# Mutating a nanobody against a HicB-like antitoxin

The target, a HicB-like antitoxin domain-containing protein from Fusobacteriales (possibly one domain of it): MKDTYIYPAIFHLEEDNSYWVEFPDFPMANTQGENLEDALHMAKDCLAGYISYMEEEGQKIPKATIPYTKKLDENSFVQLIEAYLPPYRDEYYNKMERKNITIPRWLNQIAKEKKINCSALLVSALKKQLGFLK

The starting nanobody: QVQLQESGGGLVQAGGSLRLSCAASGFTVADYTNGWYRQAPGKEREFVAAIYYDGRTGYADSVKGRFTISRDNAKNTVYLQMNSLKPEDTAVYYCAASFSPHHRFGMYWGQGTQVTVSS

The two are predicted to dock like this:
Amino acid sequence: MKDTYIYPAIFHLEEDNSYWVEFPDFPMANTQGENLEDALHMAKDCLAGYISYMEEEGQKIPKATIPYTKKLDENSFVQLIEAYLPPYRDEYYNKMERKNITIPRWLNQIAKEKKINCSALLVSALKKQLGFLK
Amino acid sequence: QVQLQESGGGLVQAGGSLRLSCAASGFTVADYTNGWYRQAPGKEREFVAAIYYDGRTGYADSVKGRFTISRDNAKNTVYLQMNSLKPEDTAVYYCAASFSPHHRFGMYWGQGTQVTVSS
Repeated sequence: MKDTYIYPAIFHLEEDNSYWVEFPDFPMANTQGENLEDALHMAKDCLAGYISYMEEEGQKIPKATIPYTKKLDENSFVQLIEAYLPPYRDEYYNKMERKNITIPRWLNQIAKEKKINCSALLVSALKKQLGFLK
Repeated sequence: QVQLQESGGGLVQAGGSLRLSCAASGFTVADYTNGWYRQAPGKEREFVAAIYYDGRTGYADSVKGRFTISRDNAKNTVYLQMNSLKPEDTAVYYCAASFSPHHRFGMYWGQGTQVTVSS
């Protein structure tokens, strides 16, 4: 498991001086930035987050397309983006935090009798409600 | 609850066409990057096509010029028009949606629809 990954990103300059950023090796990964500095930050975050997601899912990380040789539009350029993964991995990203909640006594008693992992259920339910889970 | 449901798969002869549909519920497709992947037996799942929230599209080299991804926001549905089909296109096709709230990425996947292209 590598801590650092380098992939090409394509930056597209828009009329309002914002940028749209895509990754040839990760077709579903894209982001935007208000200006060049913001776009570079967002590209690093996008790449690291997407690779971390792939690691969690056990997916093979594709080989980087370096050098990138396809023809680009006039307002587009290729930038190599370095992503540092440790902050995005489970032990940093998914650190468990305490949440104090209340539930009906009868429900809590039955859950305890059946040894239900309430924390796991809450996490799963929140992920579904917030749109993070398939 | 978020769901993606594919339809439109089937058996078709080489050179033929199929149109796949992916109906989404629990989220608005226009706010996400939507895409299609496919997986042939014994092979890894591979990217086919994507349509971004701003309408830009991207395609795998193997399908460029033959496949067209589109989106109907009123029906909350994503389509894949597949023309000039080849036996190599035989696979289970999966609809996907990706999002990145709060610097976190996630993907929703459909259950898949079988496309079989006979020679």

The target site included a loop (P27, M28, A29), strand residues such as E14, W20, N30 and Q32, and a helical face bearing M42, D45, C46, G49, Y50 and Y53. All structures and binding effects here were predicted, not measured. Numbering runs sequentially along each chain rather than by an antibody scheme, and every mutation is in the binder.

## Y52A, Y53V and H103G

Together, Y52A, Y53V and H103G left predicted binding essentially unchanged from the start. In CDR2, Y52 had packed against target W20 and N30 and hydrogen-bonded to the P27 backbone; alanine kept only the W20 contact. V53 lost a hydrogen bond to target Q32, and G103 in CDR3 lost one to target D45. New packing of binder D54 on target W20 and binder R56 on target H12 may have compensated. The starting design remained the current lead.

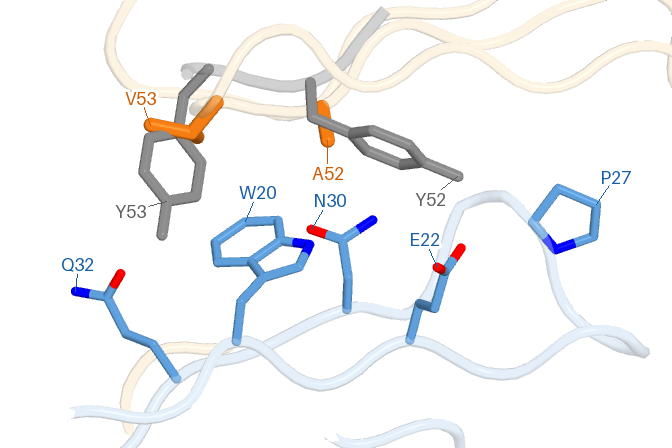
Y52A and Y53V near target W20, P27, N30 and Q32, with old side chains gray, new ones orange and target residues blue. Throughout, dashed lines are the polar contacts of just the one model drawn; a bond that most other predictions lack is treated as absent in the text.

## H103G, R104G and M107L

The CDR3 mutant combining H103G, R104G and M107L ranked about level with the current lead and was not kept. The glycines gave up a hydrogen bond to target D45 and packing against target Y93. L107 still lay against target M28, and its backbone hydrogen-bonded to target Y53. Either the lost contacts mattered little or the leucine offset them.

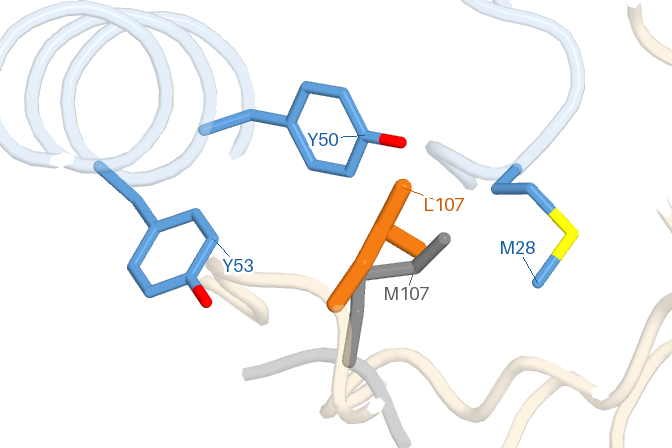
M107L beside target M28, Y50 and Y53.

## S98D

S98D reduced predicted binding. This CDR3 serine had rested against target M28 and hydrogen-bonded to its backbone. The mutant could not be placed reliably, but a plausible problem is that aspartate brings a charge next to a nonpolar side chain and cannot donate a hydrogen bond as serine does.

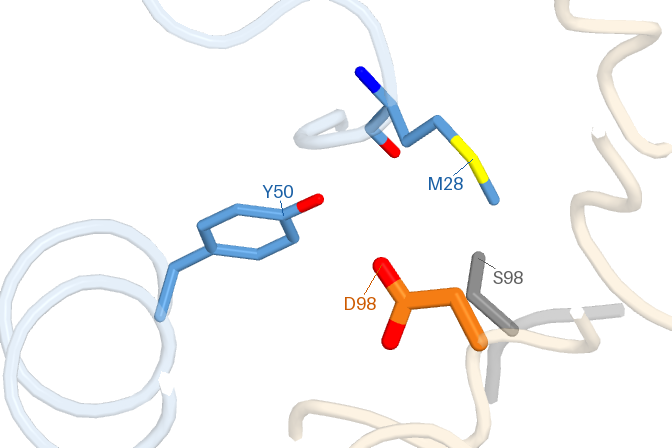
S98D near target M28 and Y50.

## Y108F

Y108F made no appreciable difference to the ranking and was set aside. The CDR3 tyrosine had contacted target L133 and K134, whereas phenylalanine met G131, and binder F105 lost its contact with target G49. The hydroxyl seemed dispensable beside the target's C-terminal tail.

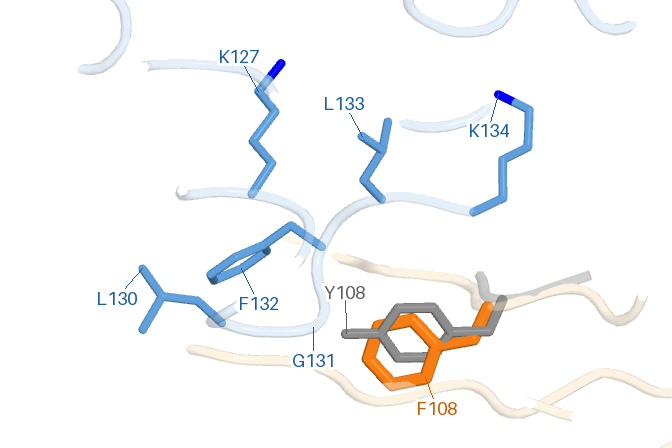
Y108F with target G131, F132, L133 and K134.

## T33K

The T33K mutant ranked far worse. In CDR1, threonine had packed against target M28 while hydrogen-bonding to N30, a double role suited to a short, partly polar residue. No dependable binding mode emerged for lysine; its long, charged side chain probably did not fit there.

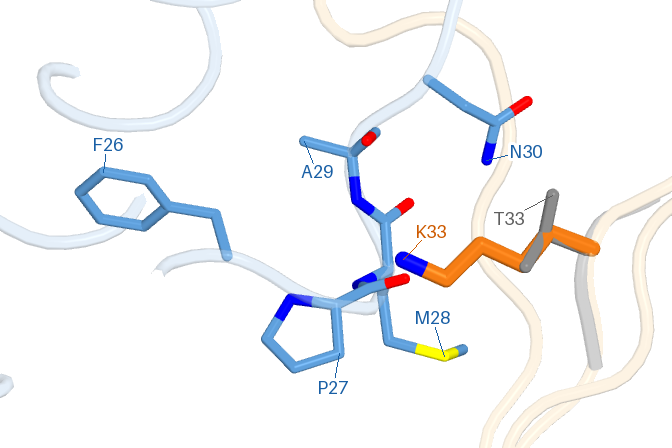
T33K overlaid on the earlier design's pose, near target P27, M28 and N30.

## N34M and S100Y

Pairing N34M with S100Y improved predicted binding, and this mutant became the current lead. CDR1 position 34 only grazed target M28 before and after. In CDR3, S100 had lacked a stable contact, but tyrosine reached the target helix, packing against D45 and C46 and hydrogen-bonding to D45 and the C46 backbone. That makes Y100 the likelier contributor, although neither mutation was tested alone.

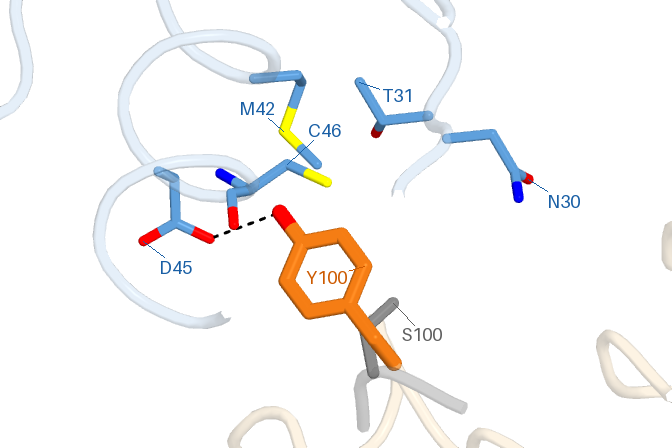
S100Y with target M42, D45 and C46.

## G35Q, Y53Q and G106W

With G35Q, Y53Q and G106W, the design was far inferior by the score. All three original residues had made only marginal contact: G35 in CDR1 with target M28, binder Y53 with target N30 to Q32, and G106 in CDR3 with target Y53. The mutant had no trustworthy pose. Replacing the glycines could have crowded the interface or strained the backbone, but no single mutation can be blamed.

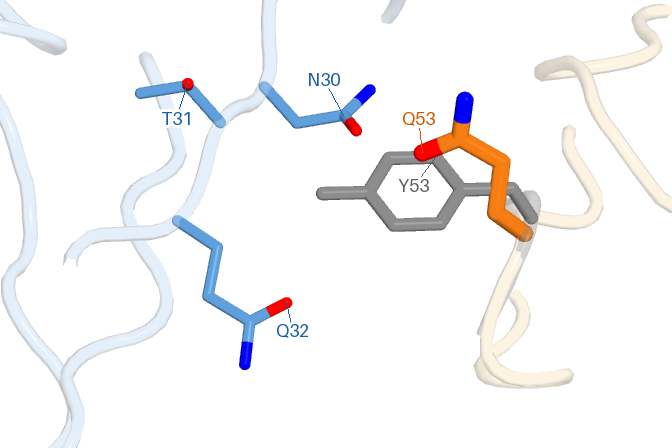
Binder Y53Q superimposed on the earlier design's pose, beside target N30, T31 and Q32.

## Y53F

Predicted binding was about the same with Y53F, which was not carried forward. Phenylalanine settled against target Q32, where tyrosine had only brushed the strand. The closer contact apparently added little, and the hydroxyl was not needed in this design.

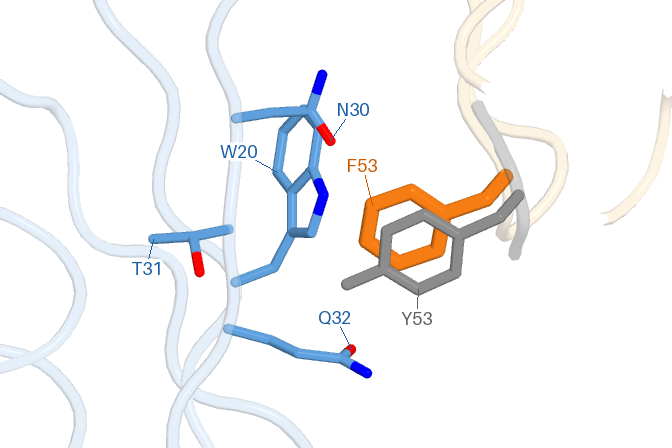
Binder Y53F near target W20, N30, T31 and Q32.

## G106M

G106M ranked worse than the current lead. Glycine had lightly touched target Y53; methionine found no lasting contact, and the nanobody shifted on the target. The added side chain may have disturbed CDR3 without offering anything in return.

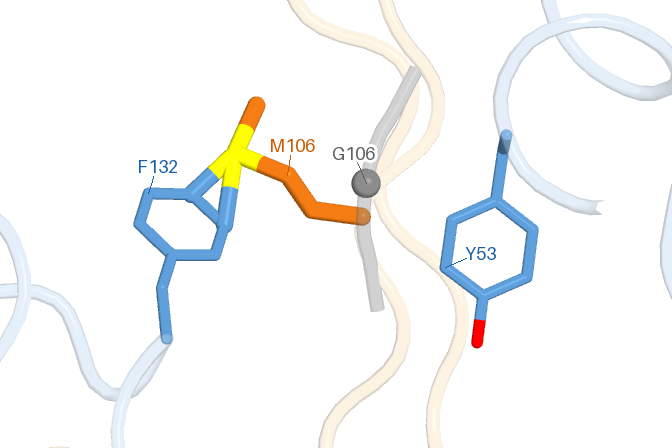
G106M with target Y53 and F132.

## M107L

On its own, M107L was superior by the score and joined the current lead. Both residues packed against target M28 and Y53, so the contacts alone do not explain the gain. Branched, less flexible leucine may fit this hydrophobic patch more snugly or cost less to hold in place.

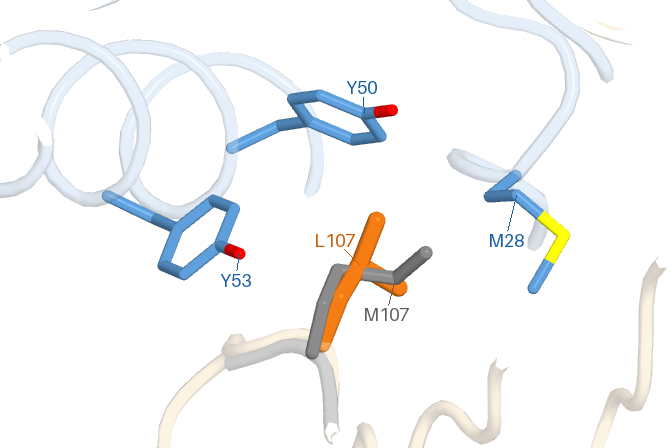
M107L among target M28, Y50 and Y53.

## G106M alongside L107

Tried with L107 in place, G106M sharply reduced predicted binding. Methionine, like glycine, merely skimmed target Y53. Contacts were actually gained elsewhere: binder S98 and Y100 hydrogen-bonded to the backbones of target M28 and D45, respectively, and binder F105 met target A29. These do not account for the drop, and they show that extra contacts need not mean a better rank.

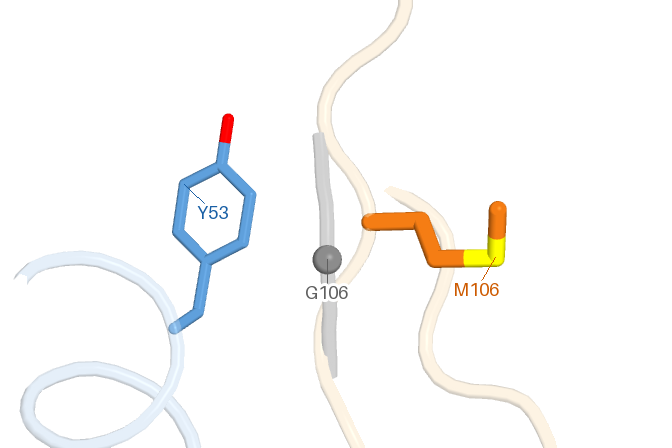
G106M next to target Y53.

## D54N

D54N ranked better and was kept in the current lead. The CDR2 aspartate had hardly reached target W20, while asparagine packed against it. Binder R56 also gained contact with target H12, as did binder F105 with target A29. A neutral amide is probably easier than a carboxylate to bury against tryptophan.

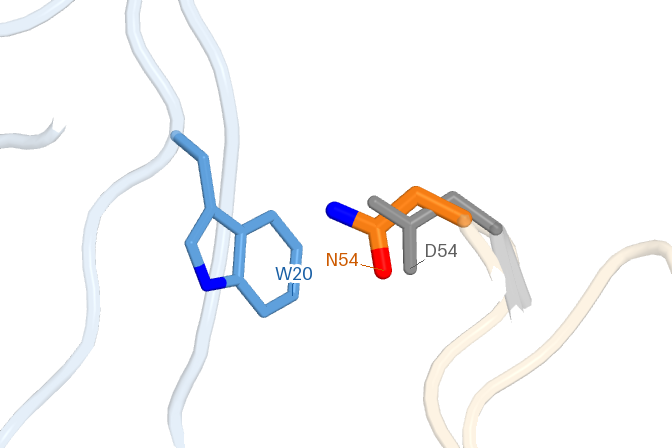
D54N beside target W20.

## Y52N and Y100F

Predicted binding was greatly reduced by Y52N with Y100F. N52 hydrogen-bonded to target N30 but lost W20 and the P27 backbone. F100 scarcely met target D45, whereas tyrosine had packed and hydrogen-bonded along M42, D45 and C46. The pose moved, and binder Y53 lost its bond to target Q32. Since Y52A had been tolerated in an earlier combination, the missing Y100 hydroxyl is the stronger suspect, though it was not isolated.

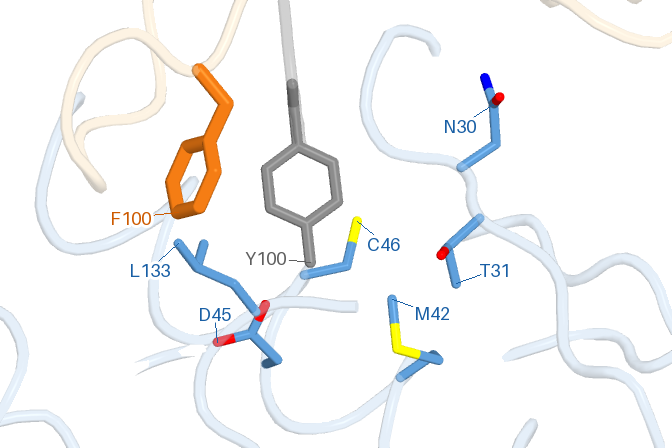
Y100F near target M42, D45 and C46.

## A30S, P101R and G106K

The combination of A30S, P101R and G106K ranked better and became the current lead. The new side chains explained little: CDR1 position 30 still had no stable contact, R101 in CDR3 lost proline's packing against target M42, and K106 only grazed target Y53.

The benefit may have been indirect. Binder S98 and H103 gained hydrogen bonds to the target M28 backbone and D45, respectively, although binder W109 lost one to target Y53. Added positive charge might also suit this acidic target. The tolerance of lysine argues against size alone as methionine's problem at 106.

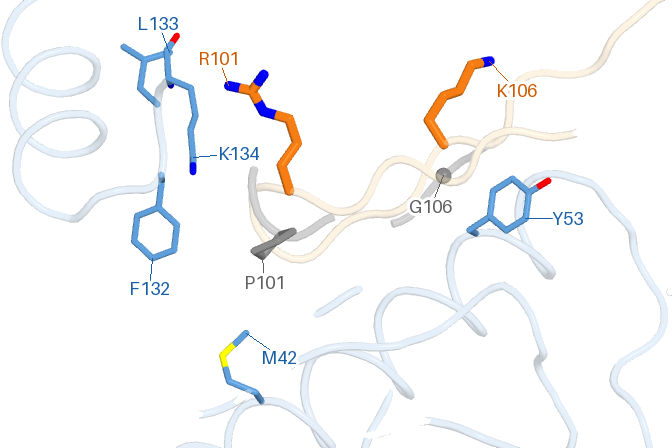
P101R and G106K with target M42, Y53, F132, L133 and K134.

## H102I

H102I was inferior by the score. Isoleucine packed against target M42 and D45, where the CDR3 histidine had made no persistent contact. However, binder H103 traded its side-chain bond and packing with target D45 for a backbone bond, and binder R104 lost its salt bridge to target E56. Those losses may have outweighed both the new packing and binder Y100's added contacts with target T31 and M42.

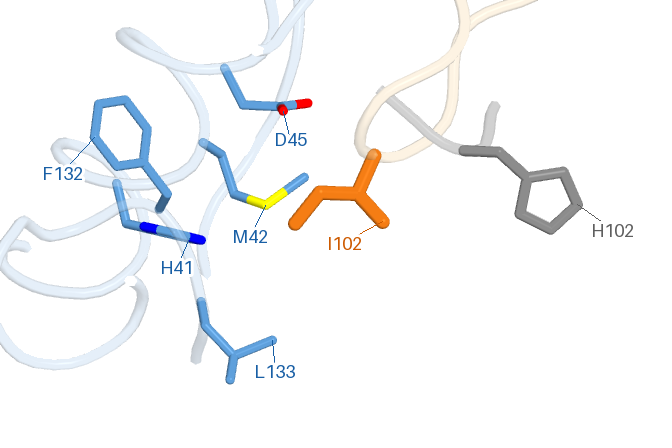
H102I near target H41, M42 and D45.

## The final design

The best design carried A30S, N34M, D54N, S100Y, P101R, G106K and M107L. It ranked far better than the start, with a confidently predicted interface.

Its sequence: QVQLQESGGGLVQAGGSLRLSCAASGFTVSDYTMGWYRQAPGKEREFVAAIYYNGRTGYADSVKGRFTISRDNAKNTVYLQMNSLKPEDTAVYYCAASFYRHHRFKLYWGQGTQVTVSS

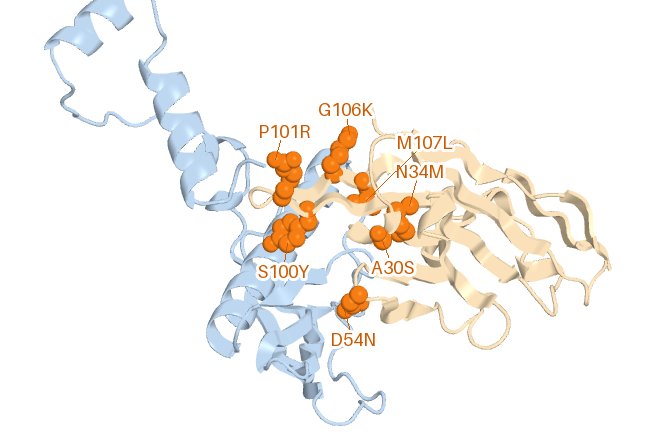
The final complex, with the target pale blue, the binder pale orange and the mutated side chains as orange spheres.

## What this target wants from a binder

The predictions favored close packing around the target's P27–M28 loop: small hydrogen-bonding residues at binder T33 and S98, framework aromatics Y37 and F47, and leucine over methionine at 107. Against the target helix, the favored designs used binder Y100 for both packing and hydrogen bonds, F105 for nonpolar contact, and H103 and R104 opposite target D45 and E56. Near target W20, neutral N54 was preferred to aspartate, while binder R56 paired with target E14. Binder positions 53 and 108 accepted phenylalanine without benefit.

The predictions disfavored lysine at binder position 33, aspartate at 98, isoleucine at 102 and methionine at 106, as well as Y52N with Y100F and the combination of G35Q, Y53Q and G106W.